# Side-chain chemistry of a minibinder against a cyanobacterial helix-turn-helix regulator

A surface that mixes carboxylates, exposed hydrocarbon and small polar groups poses a difficult problem: a binder must cover the nonpolar parts while compensating polar groups for the water they lose. The site considered here, on a transcription regulator with an HTH (helix-turn-helix) domain from Cyanobacteriota, is such a surface. All structures and outcomes below come from a structural model and are plausible predictions that no experiment has checked.

Target sequence: MTPTINSERYGELLSQYQPRVVKTEEENERFLAIVEELMARPELTPEEDAMFDLLVQLIETFEQEHYEIGRSTPQSIIHHLLDARGLSPSDLVPVLGSEEIVEAIVQEQAKISPEQAATLGKFFHVSASLFQ

Starting binder, 78 residues: MTRAEIEAMMLAKIIFRAFLRESGGDLRYDNAVGFFERQIKEVEKKYGITYTEQEKEDISVEYFRLYLSYLAYVLANQ

The two are predicted to dock like this:
Amino acid sequence: MTPTINSERYGELLSQYQPRVVKTEEENERFLAIVEELMARPELTPEEDAMFDLLVQLIETFEQEHYEIGRSTPQSIIHHLLDARGLSPSDLVPVLGSEEIVEAIVQEQAKISPEQAATLGKFFHVSASLFQ
Amino acid sequence: MTRAEIEAMMLAKIIFRAFLRESGGDLRYDNAVGFFERQIKEVEKKYGITYTEQEKEDISVEYFRLYLSYLAYVLANQ
């Protein structure tokens, strides 16, 4: 159940924050700063919660239009982490146990197991959930 | 998405954008890791917050997704 919004209080927030469709990086940074501060509060009023949701949507719309960011597959994450370290898939052989296992994973011919994800997470110093 | 997931994503965006502004073009993984660790502490200090290890992990996952997506974008435009 969504709490009822008090229109006078919400109007004050609209006046204070002046949310609008984001068209510039400067505006996006301003809204991110507001969201940051709201997230730091122990609790939000129903009006503040509604304003938070609106600002998040405005930020997301801007970023989708101005960034070419796709959701990476677990295998593409492995390739990028290797590239960032100047490594190749063969460097994962001692980590994952065999060349056949490494090849199956990097060629997207096998699913990454929870154990393999944990091992990769330790090797790359990232969360195992990136590979799931 | 849950509220906690949205908040982790928003904080991760804030930190990653700060990384891009302040890295001077140094996109090395070690620099991205170090920046995240320092910036989480700065956020905790700024607002008097103490994130749990799980909260830091959730934010970290989203931050590195953004980092890897950005690297993929940069590599695609070489």

Helix 1 of the binder lies along an acidic face of the target, while helix 3 meets a patch around target Ile77, His80 and Leu130. Each variant is made from the best design so far and compared with it. Mutations always refer to the binder.

## The far end of helix 3

Tyr73Lys is predicted to bind about as well as the starting design. The tyrosine has no stable partner, whereas the lysine lies against target Glu68, forming a salt bridge and a hydrogen bond to its backbone. Other contacts shift as well, with both gains and losses. An exposed ion pair may offer little advantage over hydration, and Tyr73 stays.

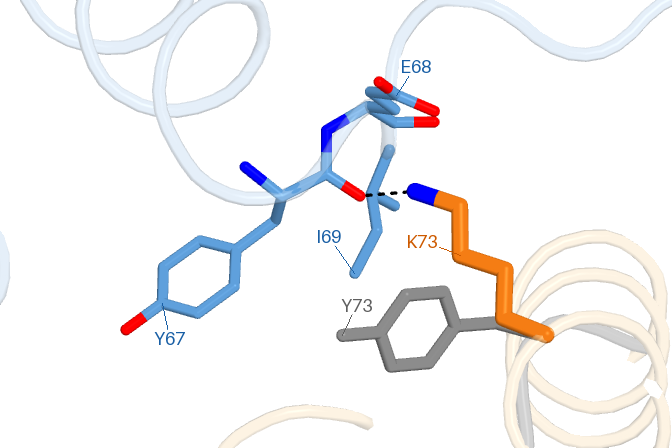
Tyr73Lys near target Tyr67, Glu68 and Ile69, with the old binder overlaid on the new pose, the old side chain in gray, the new one in orange and target residues in blue. The close-ups each come from a single predicted structure, whose polar contacts are dashed; only those that persist from model to model count as bonds in the text.

Ala72Asp is predicted to bind more tightly and becomes the best design so far. Alanine simply rests against target His80, but aspartate forms hydrogen bonds with target Ser72, Ser76 and His80. This cluster of hydroxyl and imidazole donors probably suits a short side chain that accepts hydrogen bonds. Accompanying changes may also matter: binder Ser69 gains a backbone hydrogen bond to target Ser72, while binder Lys46 loses its salt bridge to target Glu36.

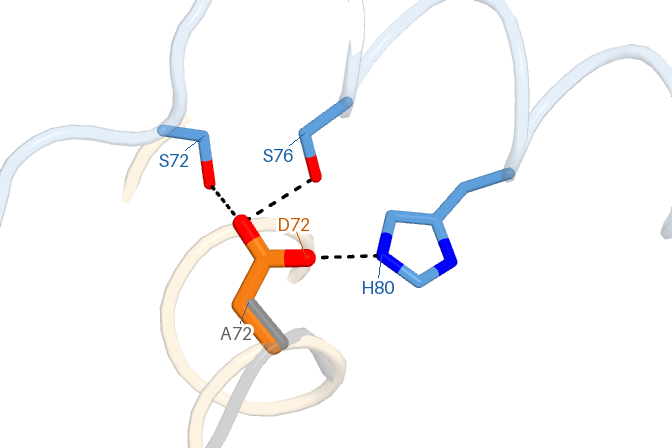
Ala72Asp with target Ser72, Ser76 and His80.

## Helix 1 and the acidic face

Arg21Ala leaves predicted binding essentially unchanged and is not kept. The arginine forms a salt bridge with target Glu29, and alanine makes no lasting contact. Binder Arg17 also pairs with that glutamate, which may explain why the loss costs so little.

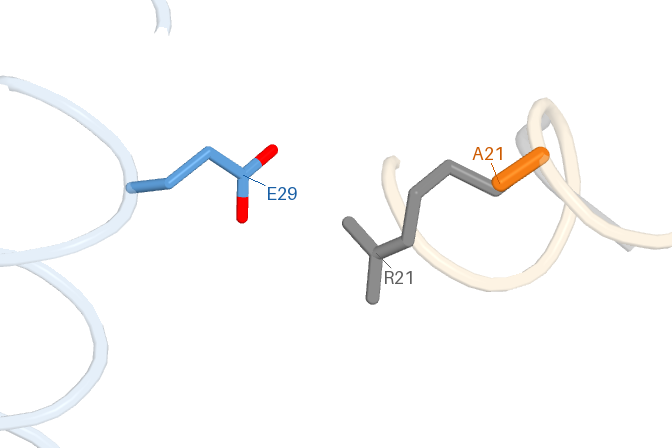
Arg21Ala with target Glu29.

By the model, Glu7Lys is neither more nor less likely to bind, so Glu7 remains. Both side chains lie against target Met39, presumably through their methylene groups. A positive charge might seem suited to this acidic face, but the new lysine finds no salt bridge of its own.

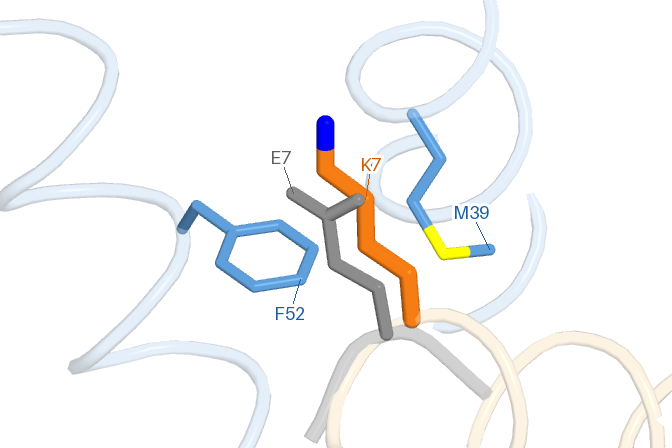
Glu7Lys beside target Met39 and Phe52.

Lys13Val is about level with the best design so far by the score and is not adopted. Valine gives up the lysine's salt bridges to target Glu60 and Glu63, while still touching Glu63 and adding contact with target Leu32. The new nonpolar packing may offset the lost charge pairing.

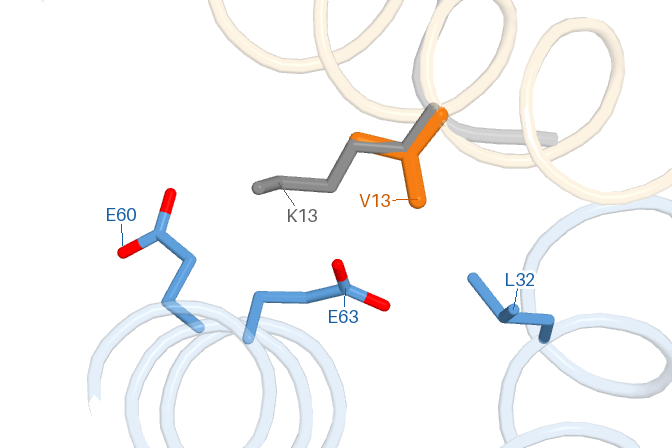
Lys13Val among target Leu32, Glu60 and Glu63.

With Leu11Gln, the design is predicted to bind better, and the mutation is carried forward alongside Ala72Asp. Leucine only grazes target Met39. Glutamine settles against both Met39 and Glu36 of the target and donates a hydrogen bond to the latter. It appears to suit this boundary between polar and nonpolar surface, offering methylene groups to the methionine and an amide to the carboxylate.

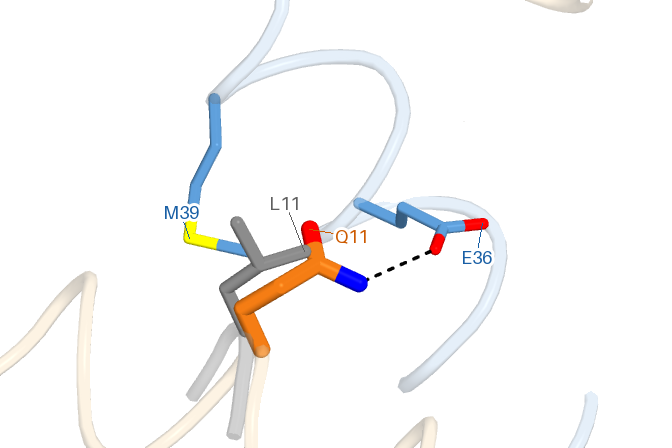
Leu11Gln with target Glu36 and Met39.

## Around the perimeter of the interface

Tyr29Ser, in helix 2, makes no clear difference to predicted binding, and the tyrosine is retained. Its ring covers target Leu81 and Ala84, whereas serine has no persistent contact with the target. That packing therefore seems to contribute little in this design.

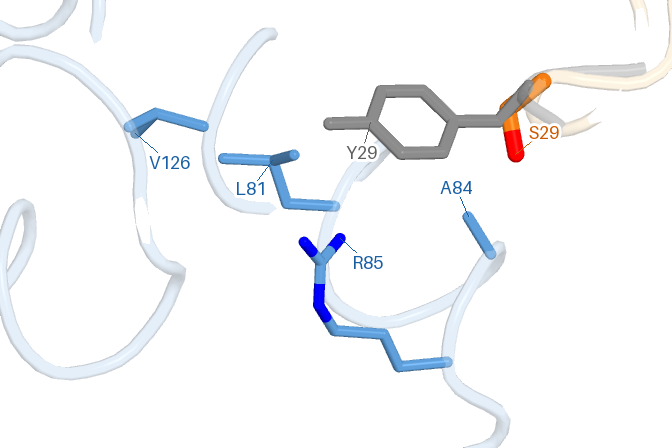
Tyr29Ser near target Leu81, Ala84, Arg85 and Val126.

The helix 3 variant Tyr70Arg is about as likely to bind as the best design so far, by the model, and is set aside. Tyrosine merely brushes target Ile69, and arginine finds no stable partner. Neither is much engaged with the target, which is consistent with the unchanged outcome.

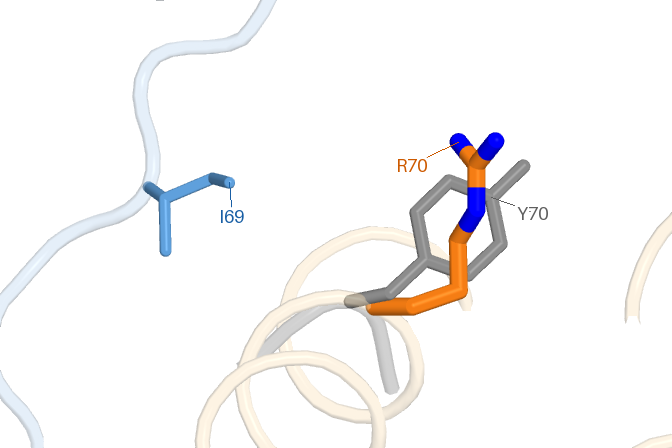
Tyr70Arg near target Ile69.

Arg3Ile, at the start of helix 1, is predicted to bind more weakly, so Arg3 stays. The arginine forms salt bridges with target Asp49 and Asp53 and lies against target Phe52. Isoleucine keeps none of these contacts. Although hydrophobic, it is probably too short to reach the ring, and it has no charge to offer the aspartates. Unlike the pairing at binder position 21, these salt bridges have no substitute elsewhere in the binder.

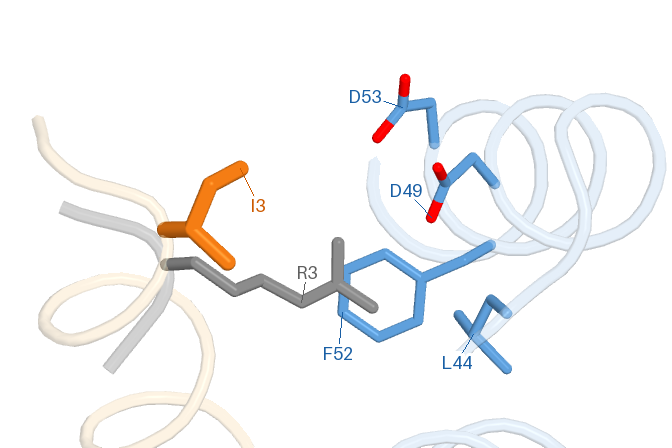
Arg3Ile with target Leu44, Asp49, Phe52 and Asp53.

## Helix 3 against target His80 and Leu130

Leu68Phe is superior by the score and joins Ala72Asp+Leu11Gln in the best design so far. Leucine contacts target Ile77 and His80, and phenylalanine keeps both while extending to target Leu81. The larger, flat side chain probably fills this mostly nonpolar patch more completely. Nearby, binder Phe64 replaces binder Arg65 against target Leu130.

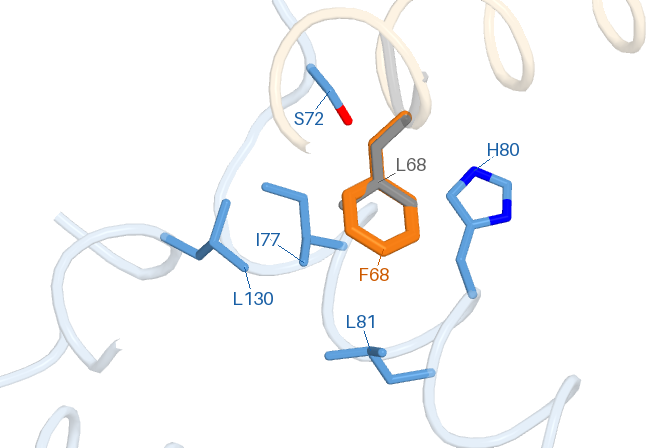
Leu68Phe with target Ile77, His80, Leu81 and Leu130.

Asp72His is predicted to bind far worse and is rejected. The aspartate's hydrogen bonds to target Ser72, Ser76 and His80 disappear, leaving histidine in only glancing contact with Ser76 and His80. Binder Tyr29 also loses touch with target Ala84. Histidine can form hydrogen bonds in principle, but its bulkier, largely neutral ring apparently cannot stand in for a compact carboxylate here.

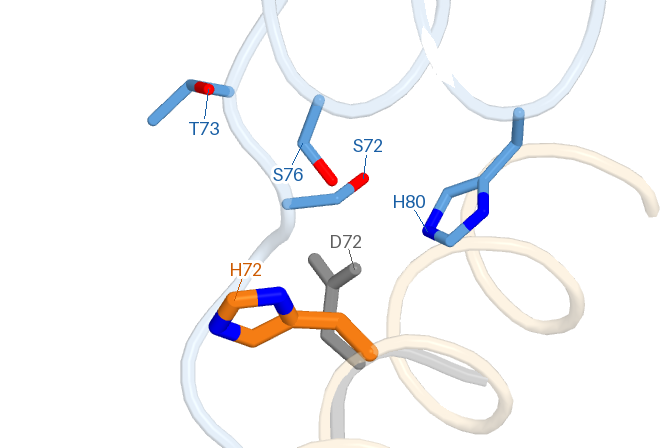
Asp72His with target Ser72, Thr73, Ser76 and His80.

For Arg65His, predicted binding holds steady, and the mutation is not carried forward. Arginine donates a hydrogen bond to the backbone of target Ser129 but sits near the like charge of target Arg71. Histidine instead hydrogen-bonds to Arg71 and touches both it and target Leu130. Relief of the repulsion may be balanced by loss of the backbone bond.

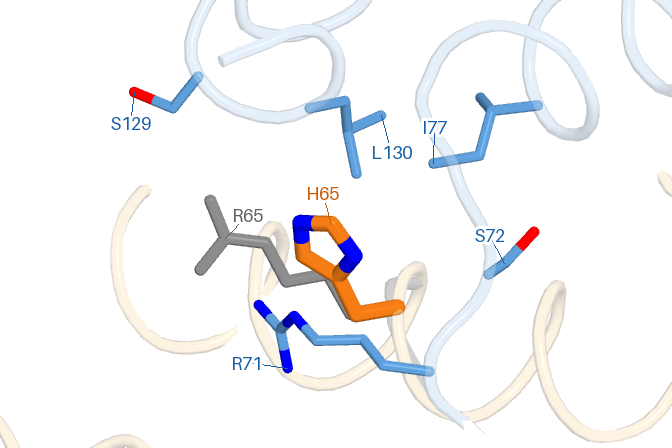
Arg65His with target Arg71, Ser129 and Leu130.

Phe64Tyr is comparable by the score, leaving Phe64 in place. Either ring rests against target Leu130, and the added hydroxyl gains no partner on the target. The contact seems to rely on the part that the two side chains share.

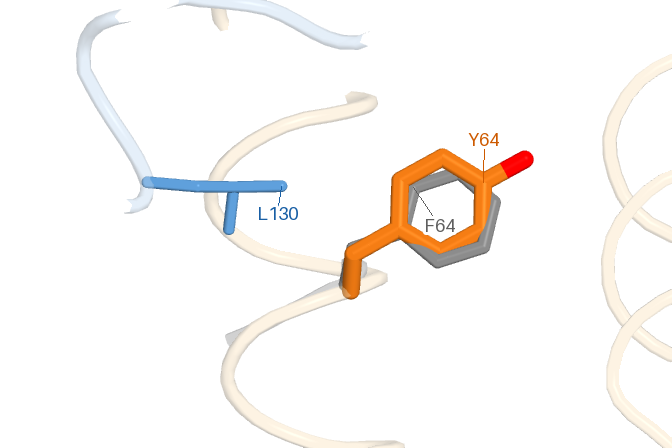
Phe64Tyr beside target Leu130.

At the same position, Phe64Lys is predicted to bind with similar strength and is not kept. Lysine maintains contact with target Leu130 and also reaches target Val126, suggesting that its long aliphatic stem can replace the ring. Elsewhere, binder Phe68 and Ser69 gain backbone hydrogen bonds to target Ser72, while binder Val61 loses contact with target Ser129.

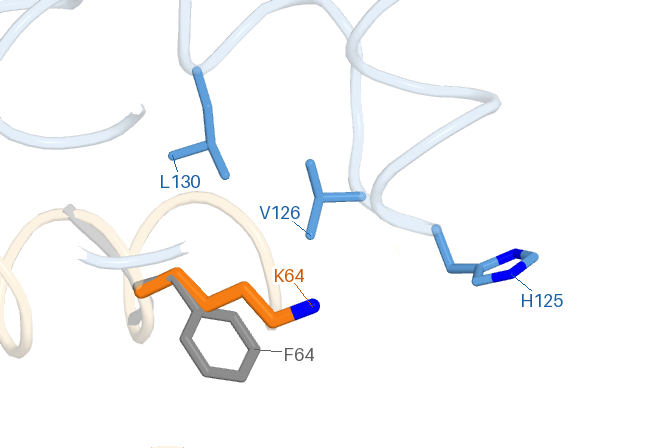
Phe64Lys with target His125, Val126 and Leu130.

## Nonpolar contacts across the three helices

Tyr29Arg, in helix 2, is less likely to bind, by the model, and is discarded. Arginine gives up the tyrosine's packing against target Leu81 and Ala84 and forms no stable contact in return. Serine loses the same packing without penalty, although in a design lacking Phe68, so the contacts alone do not explain this result. A long, positively charged side chain may carry a cost of its own here.

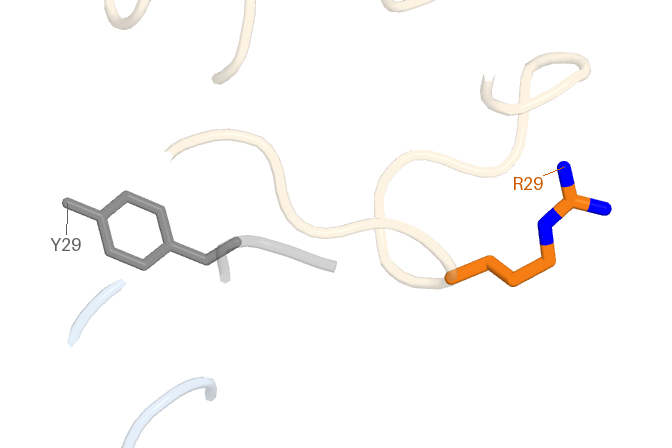
Tyr29Arg, with the old binder overlaid on the new pose and no target residue near enough to be drawn.

In helix 1, Glu7Asp has no appreciable effect on predicted binding, and Glu7 is retained. The shorter acid still touches target Met39. Glutamate, lysine and aspartate all make this contact with similar outcomes, so the position appears tolerant of changes in both charge and length.

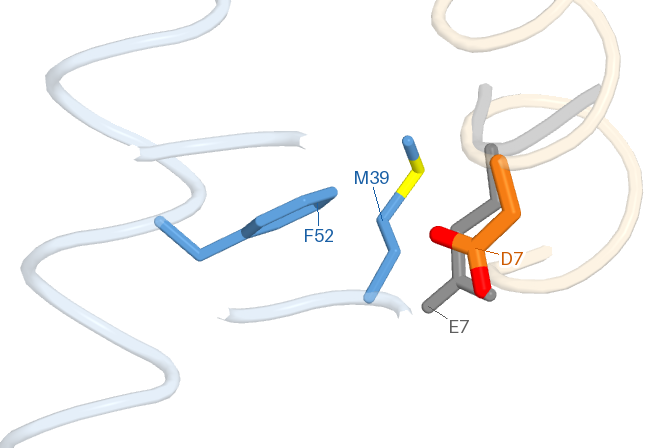
Glu7Asp beside target Met39 and Phe52.

Phe64Val, in helix 3, is inferior by the score and is not adopted. Valine still touches target Leu130, but among other shifts, binder Val61 parts from target Ser129 and binder Tyr29 from target Ala84. The Val61 contact is also lost in the tolerated lysine variant, so it is unlikely to be the sole cause. Phenylalanine, tyrosine and lysine all have greater reach, and the short, β-branched valine may cover the leucine less well or be less favorable in the helix.

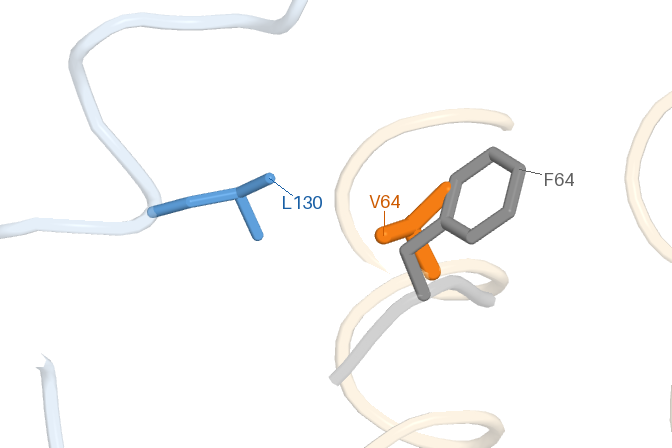
Phe64Val beside target Leu130.

## The complete interface

The best design overall is Leu11Gln+Leu68Phe+Ala72Asp. It is predicted to bind far better than the starting design, and its interface is modelled with confidence.

Final binder sequence: MTRAEIEAMMQAKIIFRAFLRESGGDLRYDNAVGFFERQIKEVEKKYGITYTEQEKEDISVEYFRLYFSYLDYVLANQ

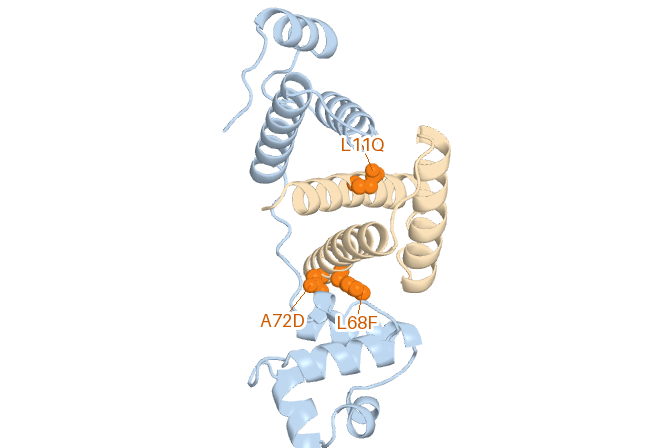
The final complex, with the target in pale blue, the binder in pale orange and the side chains that differ from the start as orange spheres.

On helix 3, the predictions favor a compact carboxylate at binder position 72, where aspartate engages target Ser72, Ser76 and His80. One turn away, at position 68, they favor phenylalanine over leucine against target Ile77, His80 and Leu81. Binder position 64 appears to need a long side chain over target Leu130, though it need not be aromatic.

On helix 1, the predictions favor a long, positive side chain at position 3, where arginine spans target Asp49, Phe52 and Asp53. At position 11 they favor glutamine, which donates a hydrogen bond to target Glu36 while covering Met39. Binder Ile6, Met10 and Ile14 supply nonpolar packing along this face and Arg17 pairs with its glutamates, but no variant tests their importance.

Binder positions 7, 13, 21, 65, 70 and 73 tolerate the substitutions tried, so adding or removing a salt bridge does not reliably change predicted binding. The choices to avoid, according to the model, are isoleucine at position 3, arginine at 29, valine at 64 and, above all, histidine in place of the aspartate at 72.